# Fitting a minibinder to a Bacillaceae flagellar protein

How do you cover a surface where greasy side chains, charges and exposed backbone lie side by side? Each calls for different chemistry, and covering a polar group costs it its water. That is the problem this Bacillaceae flagellar protein poses for a 94-residue minibinder. Nothing here is measured: every structure and outcome is a computed prediction.

Target: MENGIEKLKHLPLSLYRPIQKKQNDTSFQTLFQEKLTISKHARARLDERNIVISDEKWNLMEDRLSEAKQKGIQDALFLSNEGAFIISVKNSTLITAMNRKEAASQIFTNINGTILLD

Starting binder: GEEERRERIRRYYRVLSEEFRELQGGRPMQIVGEEEATPREVLTYAEFVVDMLRARPRGAFPSVRERLEALLEEAAREPEYGEEFREALEELRQ

Predicted starting complex, target first:
């Protein structure tokens, strides 16, 4: 018996639902790829700093999130030209975002991994 | 050759990762993507580490500064982004 909906269930909203806190509790094996959510705080930070993350960069971040989980990283700094991002790997959540110069003067007391995006 | 260039780029990434760790208090940290590190990614990281070091009190972390300068002097001769690495070196020296 299938544990839920068949793999080819095409709900367009699930393919481009970038920010919804609402996450259907799905048990699909084919959806086990790590999905990165954005906290309300991080969304505000992105807007305030005019940081735009392309769909391509977002997908790369999700791939790197999967790698980070396999390595046992709990919280990580993701660094790109566009900015610096603190990601809870444990919770698959973008916690906050900042410009590179802001990040340069910070001490990130809880990260145990770094990821370069570009 | 190309293999030697790729190994230099990976080494820069490892060195920068250690410098980042030292500037952050020396806690154990893991890195991701070293094997596929590109010159552009390493440049971004180097610029960030320069900014981090410059945000600290002058004279702090002298060993990190020495190693970062040596890395940037070498990287400034790279065929890709050499000029940008040199600019980062000049910024560090200001």
């Amino acid at each position: 018996m299938e544990n839920g909906i068949e793999k080819l269930k095409h709900l367009p909203l699930s393919l481009y639902r970038p920010i919804q806190k609402k996450q259907n509790d799905t048990s699909f094996q084919t959806l086990f790829q790590e999905k990165l959510t954005i906290s309300k705080h991080a969304r505000a930070r992105l807007d305030e700093r005019n940081i735009v993350i392309s769909d391509e960069k977002w997908n790369l971040m999700e791939d790197r999130l999967s790698e980070a989980k396999q390595k046992g990283i709990q919280d990580a700094l993701f660094l790109s030209n566009e900015g610096a991002f603190i990601i809870s790997v444990k919770n698959s959540t973008l916690i906050t975002a900042m410009n590179r110069k802001e990040a340069a003067s910070q001490i990130f007391t809880n990260i145990n991994g770094t990821i370069l995006l570009d | 050759g190309e293999e030697e260039r790729r190994e230099r780029i990976r080494r820069y990434y490892r060195v920068l990762s250690e410098e980042f760790r030292e500037l952050q208090g020396g806690r154990p940290m893991q890195i991701v993507g070293e094997e596929e590190a590109t010159p552009r990614e390493v440049l971004t990281y180097a610029e960030f580490v320069v900014d981090m070091l410059r945000a600290r009190p002058r004279g702090a972390f002298p060993s990190v500064r020495e190693r970062l300068e040596a890395l940037l002097e070498e990287a400034a001769r790279e065929p890709e982004y050499g000029e940008e690495f040199r600019e980062a070196l000049e910024e560090l020296r200001q």

Mutations are always in the binder. Each variant is built on the running best and compared with it.

## Helix 1 and the following loop

Problem: Y13 rests on target L116, loop residue M29 on target I111 and N112, and E47 forms a salt bridge with target R100. What does Y13→F/M29→F/E47→S do?

Solution: Predicted affinity falls sharply. F13 keeps L116, F29 trades I111 for G113, and S47 hardly reaches R100. Either lost contact could matter, but the mutations cannot be separated here.

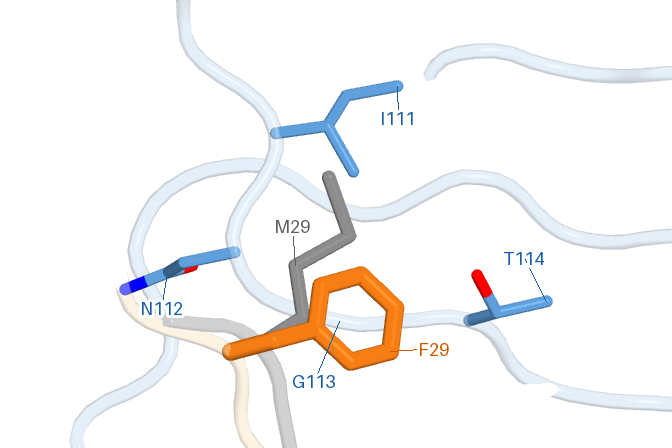
M29→F near target I111, N112 and G113, with the old side chain gray, the new one orange and target residues blue. The close-ups each come from a single predicted structure, whose polar contacts are dashed; the description keeps to bonds found in a majority of the models.

Problem: L23 grazes target I107, while Q24 hydrogen-bonds to the target backbone at Q106 and F108. How does L23→D/Q24→F fare?

Solution: It ranks far lower, with no reliable placement on the target. One possible cause is that phenylalanine cannot replace the amide's hydrogen bonds.

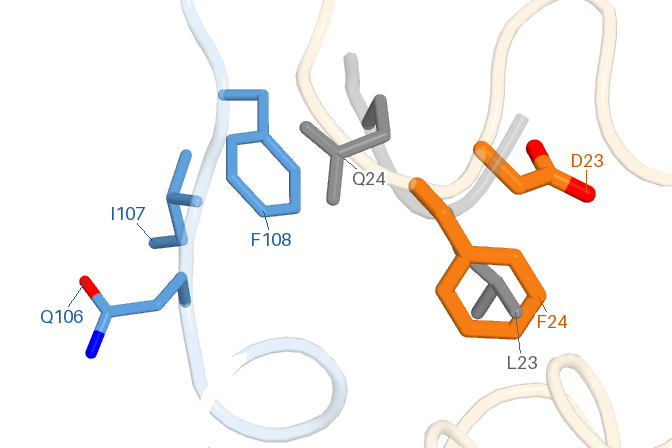
Q24→F/L23→D beside target Q106, I107 and F108.

Problem: Nearby P28 brushes target N112. What about L23→E/Q24→M/P28→E?

Solution: The calculation strongly disfavors it and again leaves the docking uncertain. Methionine also lacks the amide, though the added charges or the lost proline may contribute.

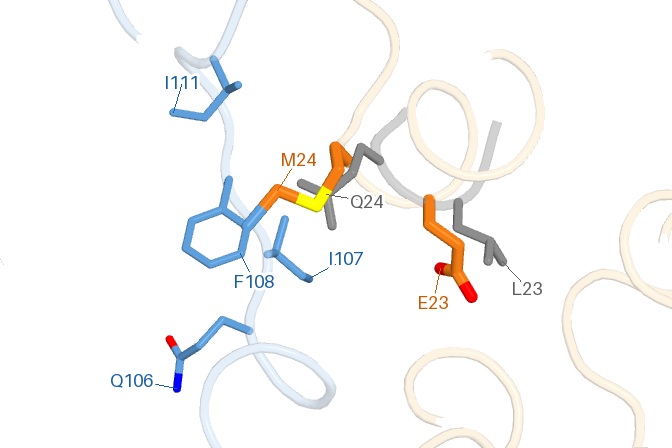
Q24→M/L23→E beside target Q106, I107, F108 and I111.

## Helix 2 and its neighbors

Problem: R40 only skims target N81 and D118. Does R40→K matter?

Solution: The ranking is essentially unchanged, and the running best stays. Lysine keeps the charge and the same marginal contacts.

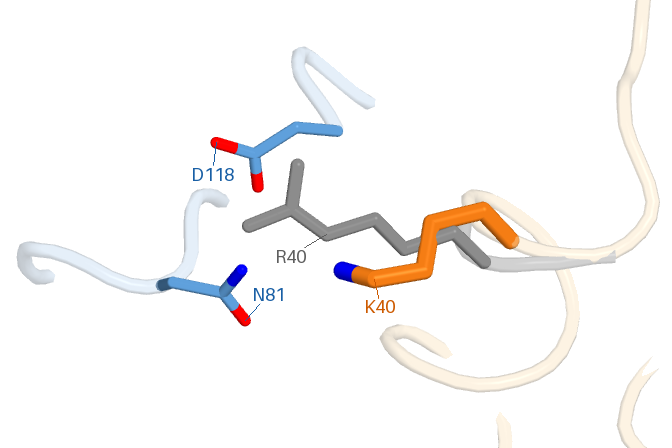
R40→K near target N81 and D118.

Problem: F48 nestles against target L77, L79, A103 and A104, and loop residue R56 grazes target Q106 and I107. What follows from F48→V/R56→N?

Solution: Predicted binding drops steeply, and no dependable complex emerges. Valine is probably too small to cover this hydrophobic patch, although R56→N may share responsibility.

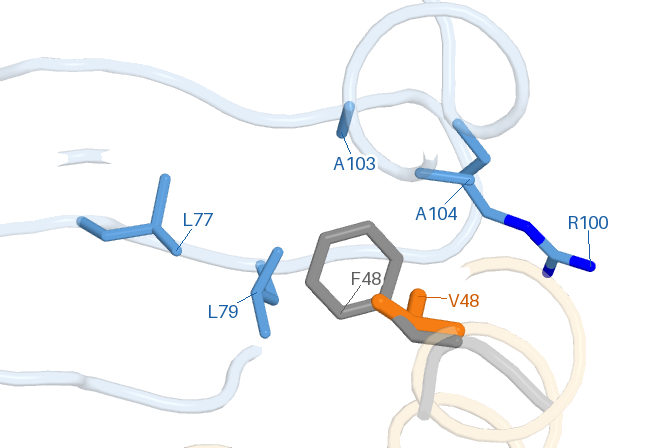
F48→V among target L77, L79, R100, A103 and A104.

Problem: E41 lies against target L116 and D118. With R56 again changing, how does E41→R/R56→Y compare?

Solution: It ranks far lower and has no trustworthy binding mode, so contacts offer no explanation.

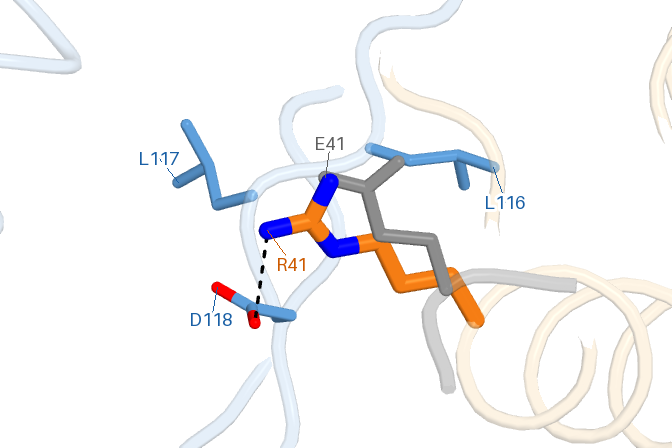
E41→R near target L116, L117 and D118.

Problem: Take Q24, with its bonds to the target backbone, and the peripheral R40. What does Q24→R/R40→K bring?

Solution: Predicted affinity falls. R24 bonds to the backbone of target F108 and I111, giving up Q106, and binder R27 loses its own bond to F108. Since R40→K alone is neutral, the longer arginine at 24 likely unsettles this network.

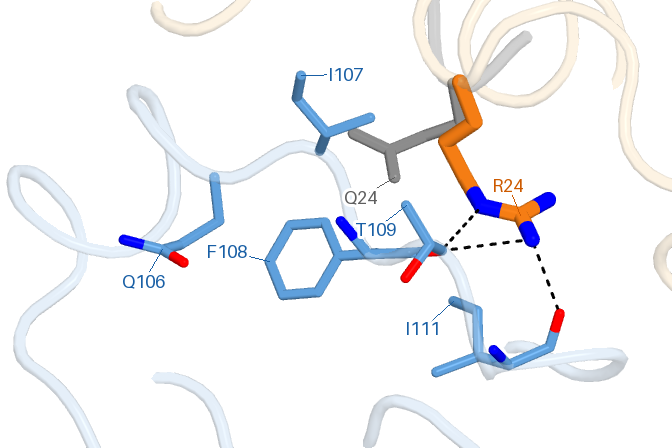
Q24→R along target Q106, I107, F108, T109 and I111.

Problem: Loop residue E36 has no steady partner, Y45 rests on target L116, and D51 brushes target K101 and A104. What happens with E36→N/Y45→F/D51→E?

Solution: The calculation favors it, making it the running best. F45 retains L116 and N36 remains free, while E51 gains a salt bridge to target R100 and E41 one to target R64. Glutamate's extra reach and a less polar ring at 45 may both help; neither is tested alone.

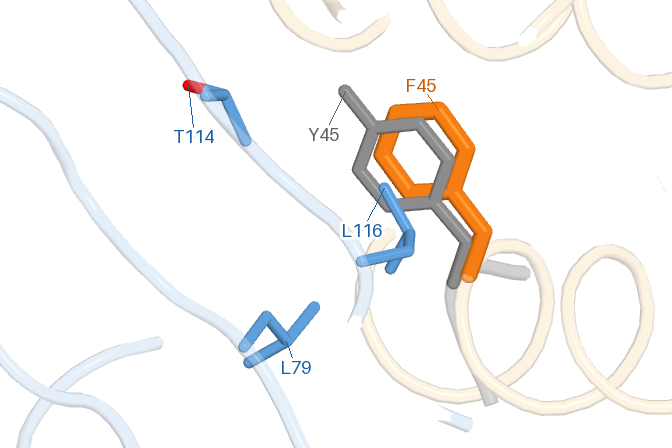
Y45→F beside target L79, T114 and L116.

Problem: F45 covers target L116, and F48 now covers target L79, A103 and A104. What is the effect of F45→E/F48→K?

Solution: The pair is predicted to diminish binding greatly, leaving the binder's position unresolved. Burying charges against hydrocarbon is probably too costly.

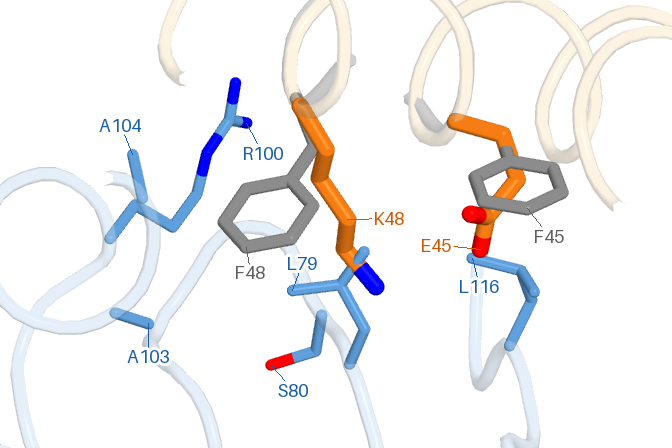
F48→K/F45→E near target L79, A103, A104 and L116, with the variant laid onto the earlier design's pose.

Problem: M52 leans on target A104. How does M52→K rank?

Solution: It ranks lower. K52 keeps A104 and bonds to the target backbone at A103, A104 and Q106, but Q24 loses its Q106 bond and E41 its salt bridge. The new bonds may not repay the cost of stripping water from a charge.

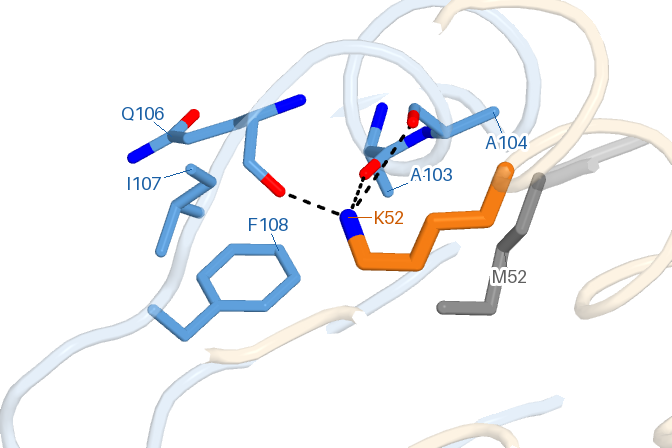
M52→K beside target A103, A104 and Q106.

## Around the target's last strand

Problem: Q24 holds the target backbone and touches I107, loop residue I31 skims target T114 and L116, and F45 covers L116. What does Q24→Y/I31→E/F45→L do?

Solution: Predicted affinity falls a long way. Y24 contacts target I107, F108 and I111 and keeps the F108 bond, but loses the one to Q106. L45 still meets L116, and E31 makes only glancing contacts. Replacing glutamine is again a suspect, though not the only one.

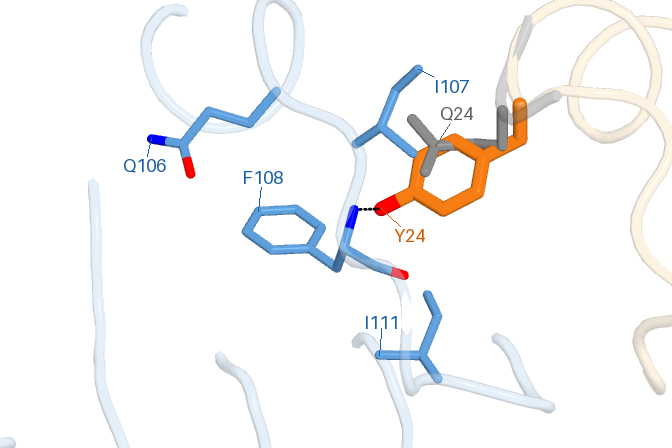
Q24→Y against target Q106, I107, F108 and I111.

Problem: Y13 sits on target L116. What does Y13→F do by itself?

Solution: It is predicted to boost binding and joins the running best. F13 keeps L116, and shedding the hydroxyl plausibly suits that nonpolar neighbor. Elsewhere, R27 gains bonds to the target backbone at T109 and I111, and R56 at A104, while E47 loses its salt bridge. The first variant's fall therefore probably came from its other mutations.

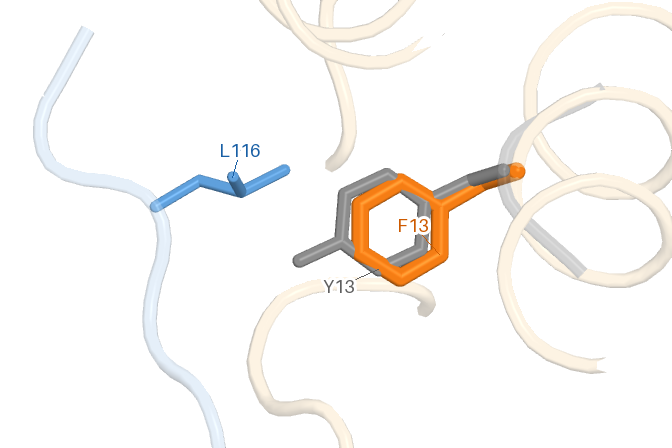
Y13→F beside target L116.

Problem: E41 now lies against target D118. What comes of E41→W?

Solution: The calculation disfavors it. W41 still contacts D118, while R27 loses its bond to target T109. A bulky ring may suit this polar edge poorly, but the contacts say little.

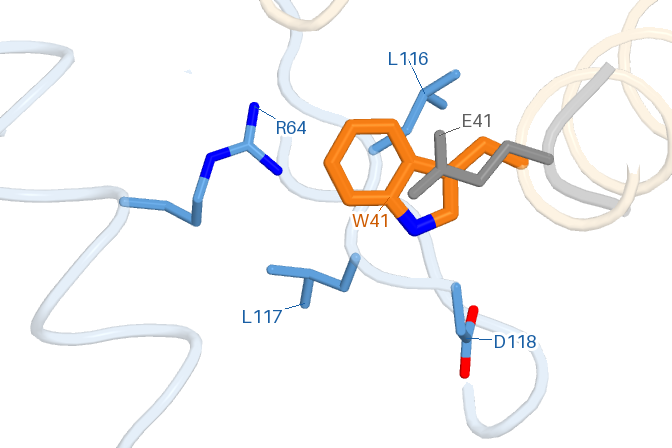
E41→W near target R64, L116 and D118.

Problem: R40 skims target N81 and D118, and E41 contacts D118. How does R40→H/E41→Q compare?

Solution: Predicted affinity rises, and both mutations are carried forward. H40 just reaches D118, and Q41 grazes D118 and L116. Removing a negative charge beside an aspartate may relieve repulsion, though histidine's share is unknown.

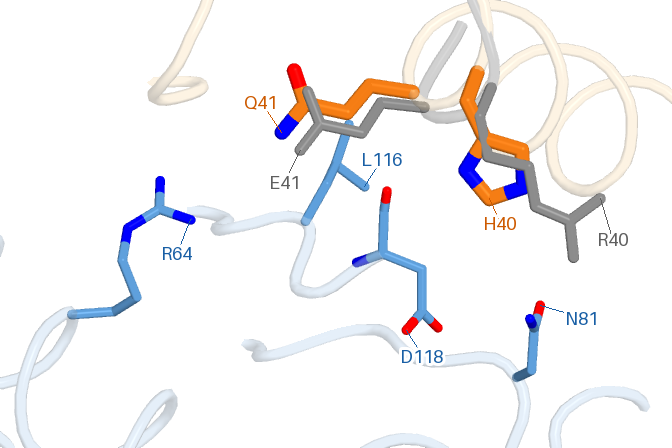
E41→Q/R40→H near target R64, N81, L116 and D118.

## The backbone pairing and the flank of helix 2

Problem: Loop residue V32 pairs its backbone with target T114 and contacts target K71 and I115. What does V32→K do?

Solution: It ranks far lower. The pairing and the I115 contact survive, but K32 sits close to K71, and like charges probably repel. Binder I31 also loses contact with T114.

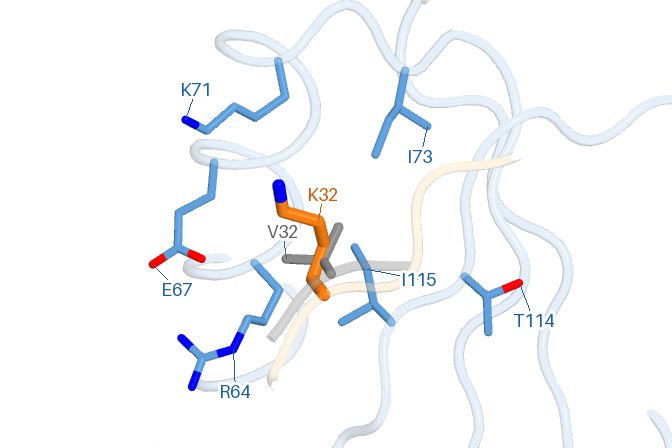
V32→K among target E67, K71, T114 and I115.

Problem: I31 rests on target T114. Does I31→V make a difference?

Solution: Predicted affinity holds about level, and isoleucine stays. Valine scarcely reaches T114, suggesting that this contact contributes little.

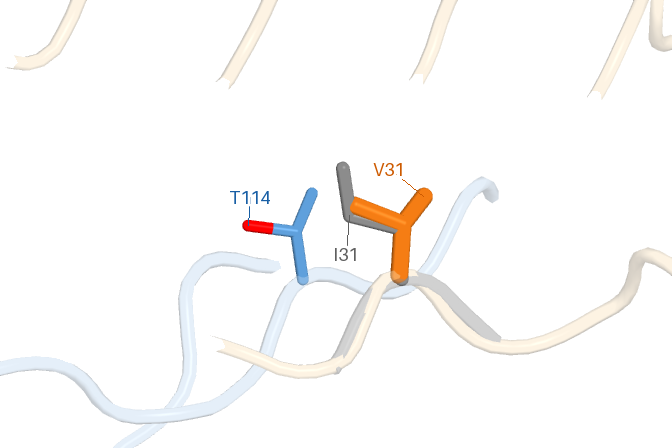
I31→V beside target T114.

Problem: T44 now just brushes target N81, R100 and D118, and M52 leans on target A104. How does T44→L/M52→E fare?

Solution: It is predicted to diminish binding markedly. L44 meets target G83, and E52 moves to target F108, bonding to its backbone. The E51–R100 salt bridge and the R56–A104 bond disappear. Extra bulk at 44 or charge at 52 may displace the helix.

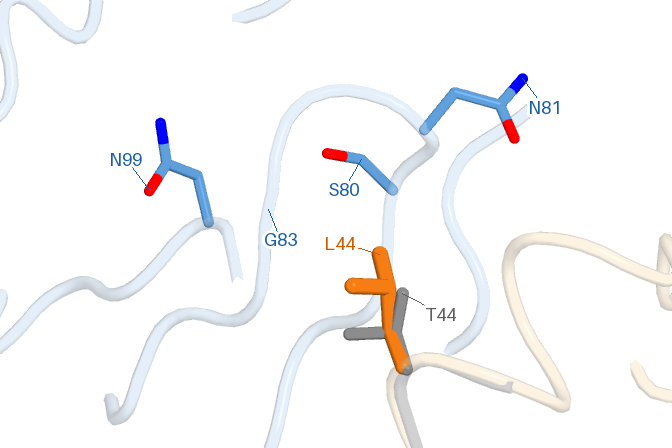
T44→L near target S80, N81, G83 and N99, with the old binder laid onto the new pose.

## What the target asks of a binder

The overall best carries Y13→F/E36→N/R40→H/E41→Q/Y45→F/D51→E. It ranks far above the start, and its interface is predicted with confidence.

Final binder: GEEERRERIRRYFRVLSEEFRELQGGRPMQIVGEENATPHQVLTFAEFVVEMLRARPRGAFPSVRERLEALLEEAAREPEYGEEFREALEELRQ

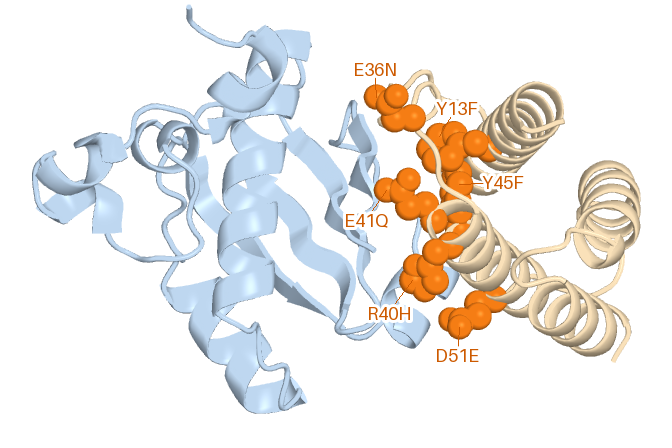
The final complex, with the target pale blue, the binder pale orange and side chains that differ from the start as orange spheres.

The predictions favor a nonpolar center: binder F13 and F45 on target L116, F20 on target L77 and T114, F48 over target L79, A103 and A104, and M52 on A104. Around it, binder Q24, R27 and R56 hydrogen-bond to the target backbone, while Q30 and V32 pair backbone to backbone with the stretch from target N112 to T114. At the edges, the favored design has glutamate at 51 reaching target R100 and neutral glutamine at 41 near target D118.

The calculation argues against a positive charge at 32, beside target K71, and a bulky ring at 41. Variants that replace Q24 or F48, or put charge at 45 or 52, all rank lower, though most carry other mutations too. Conservative swaps at 31 and 40 are tolerated. New hydrogen bonds alone do not ensure higher predicted affinity, especially when they displace existing ones.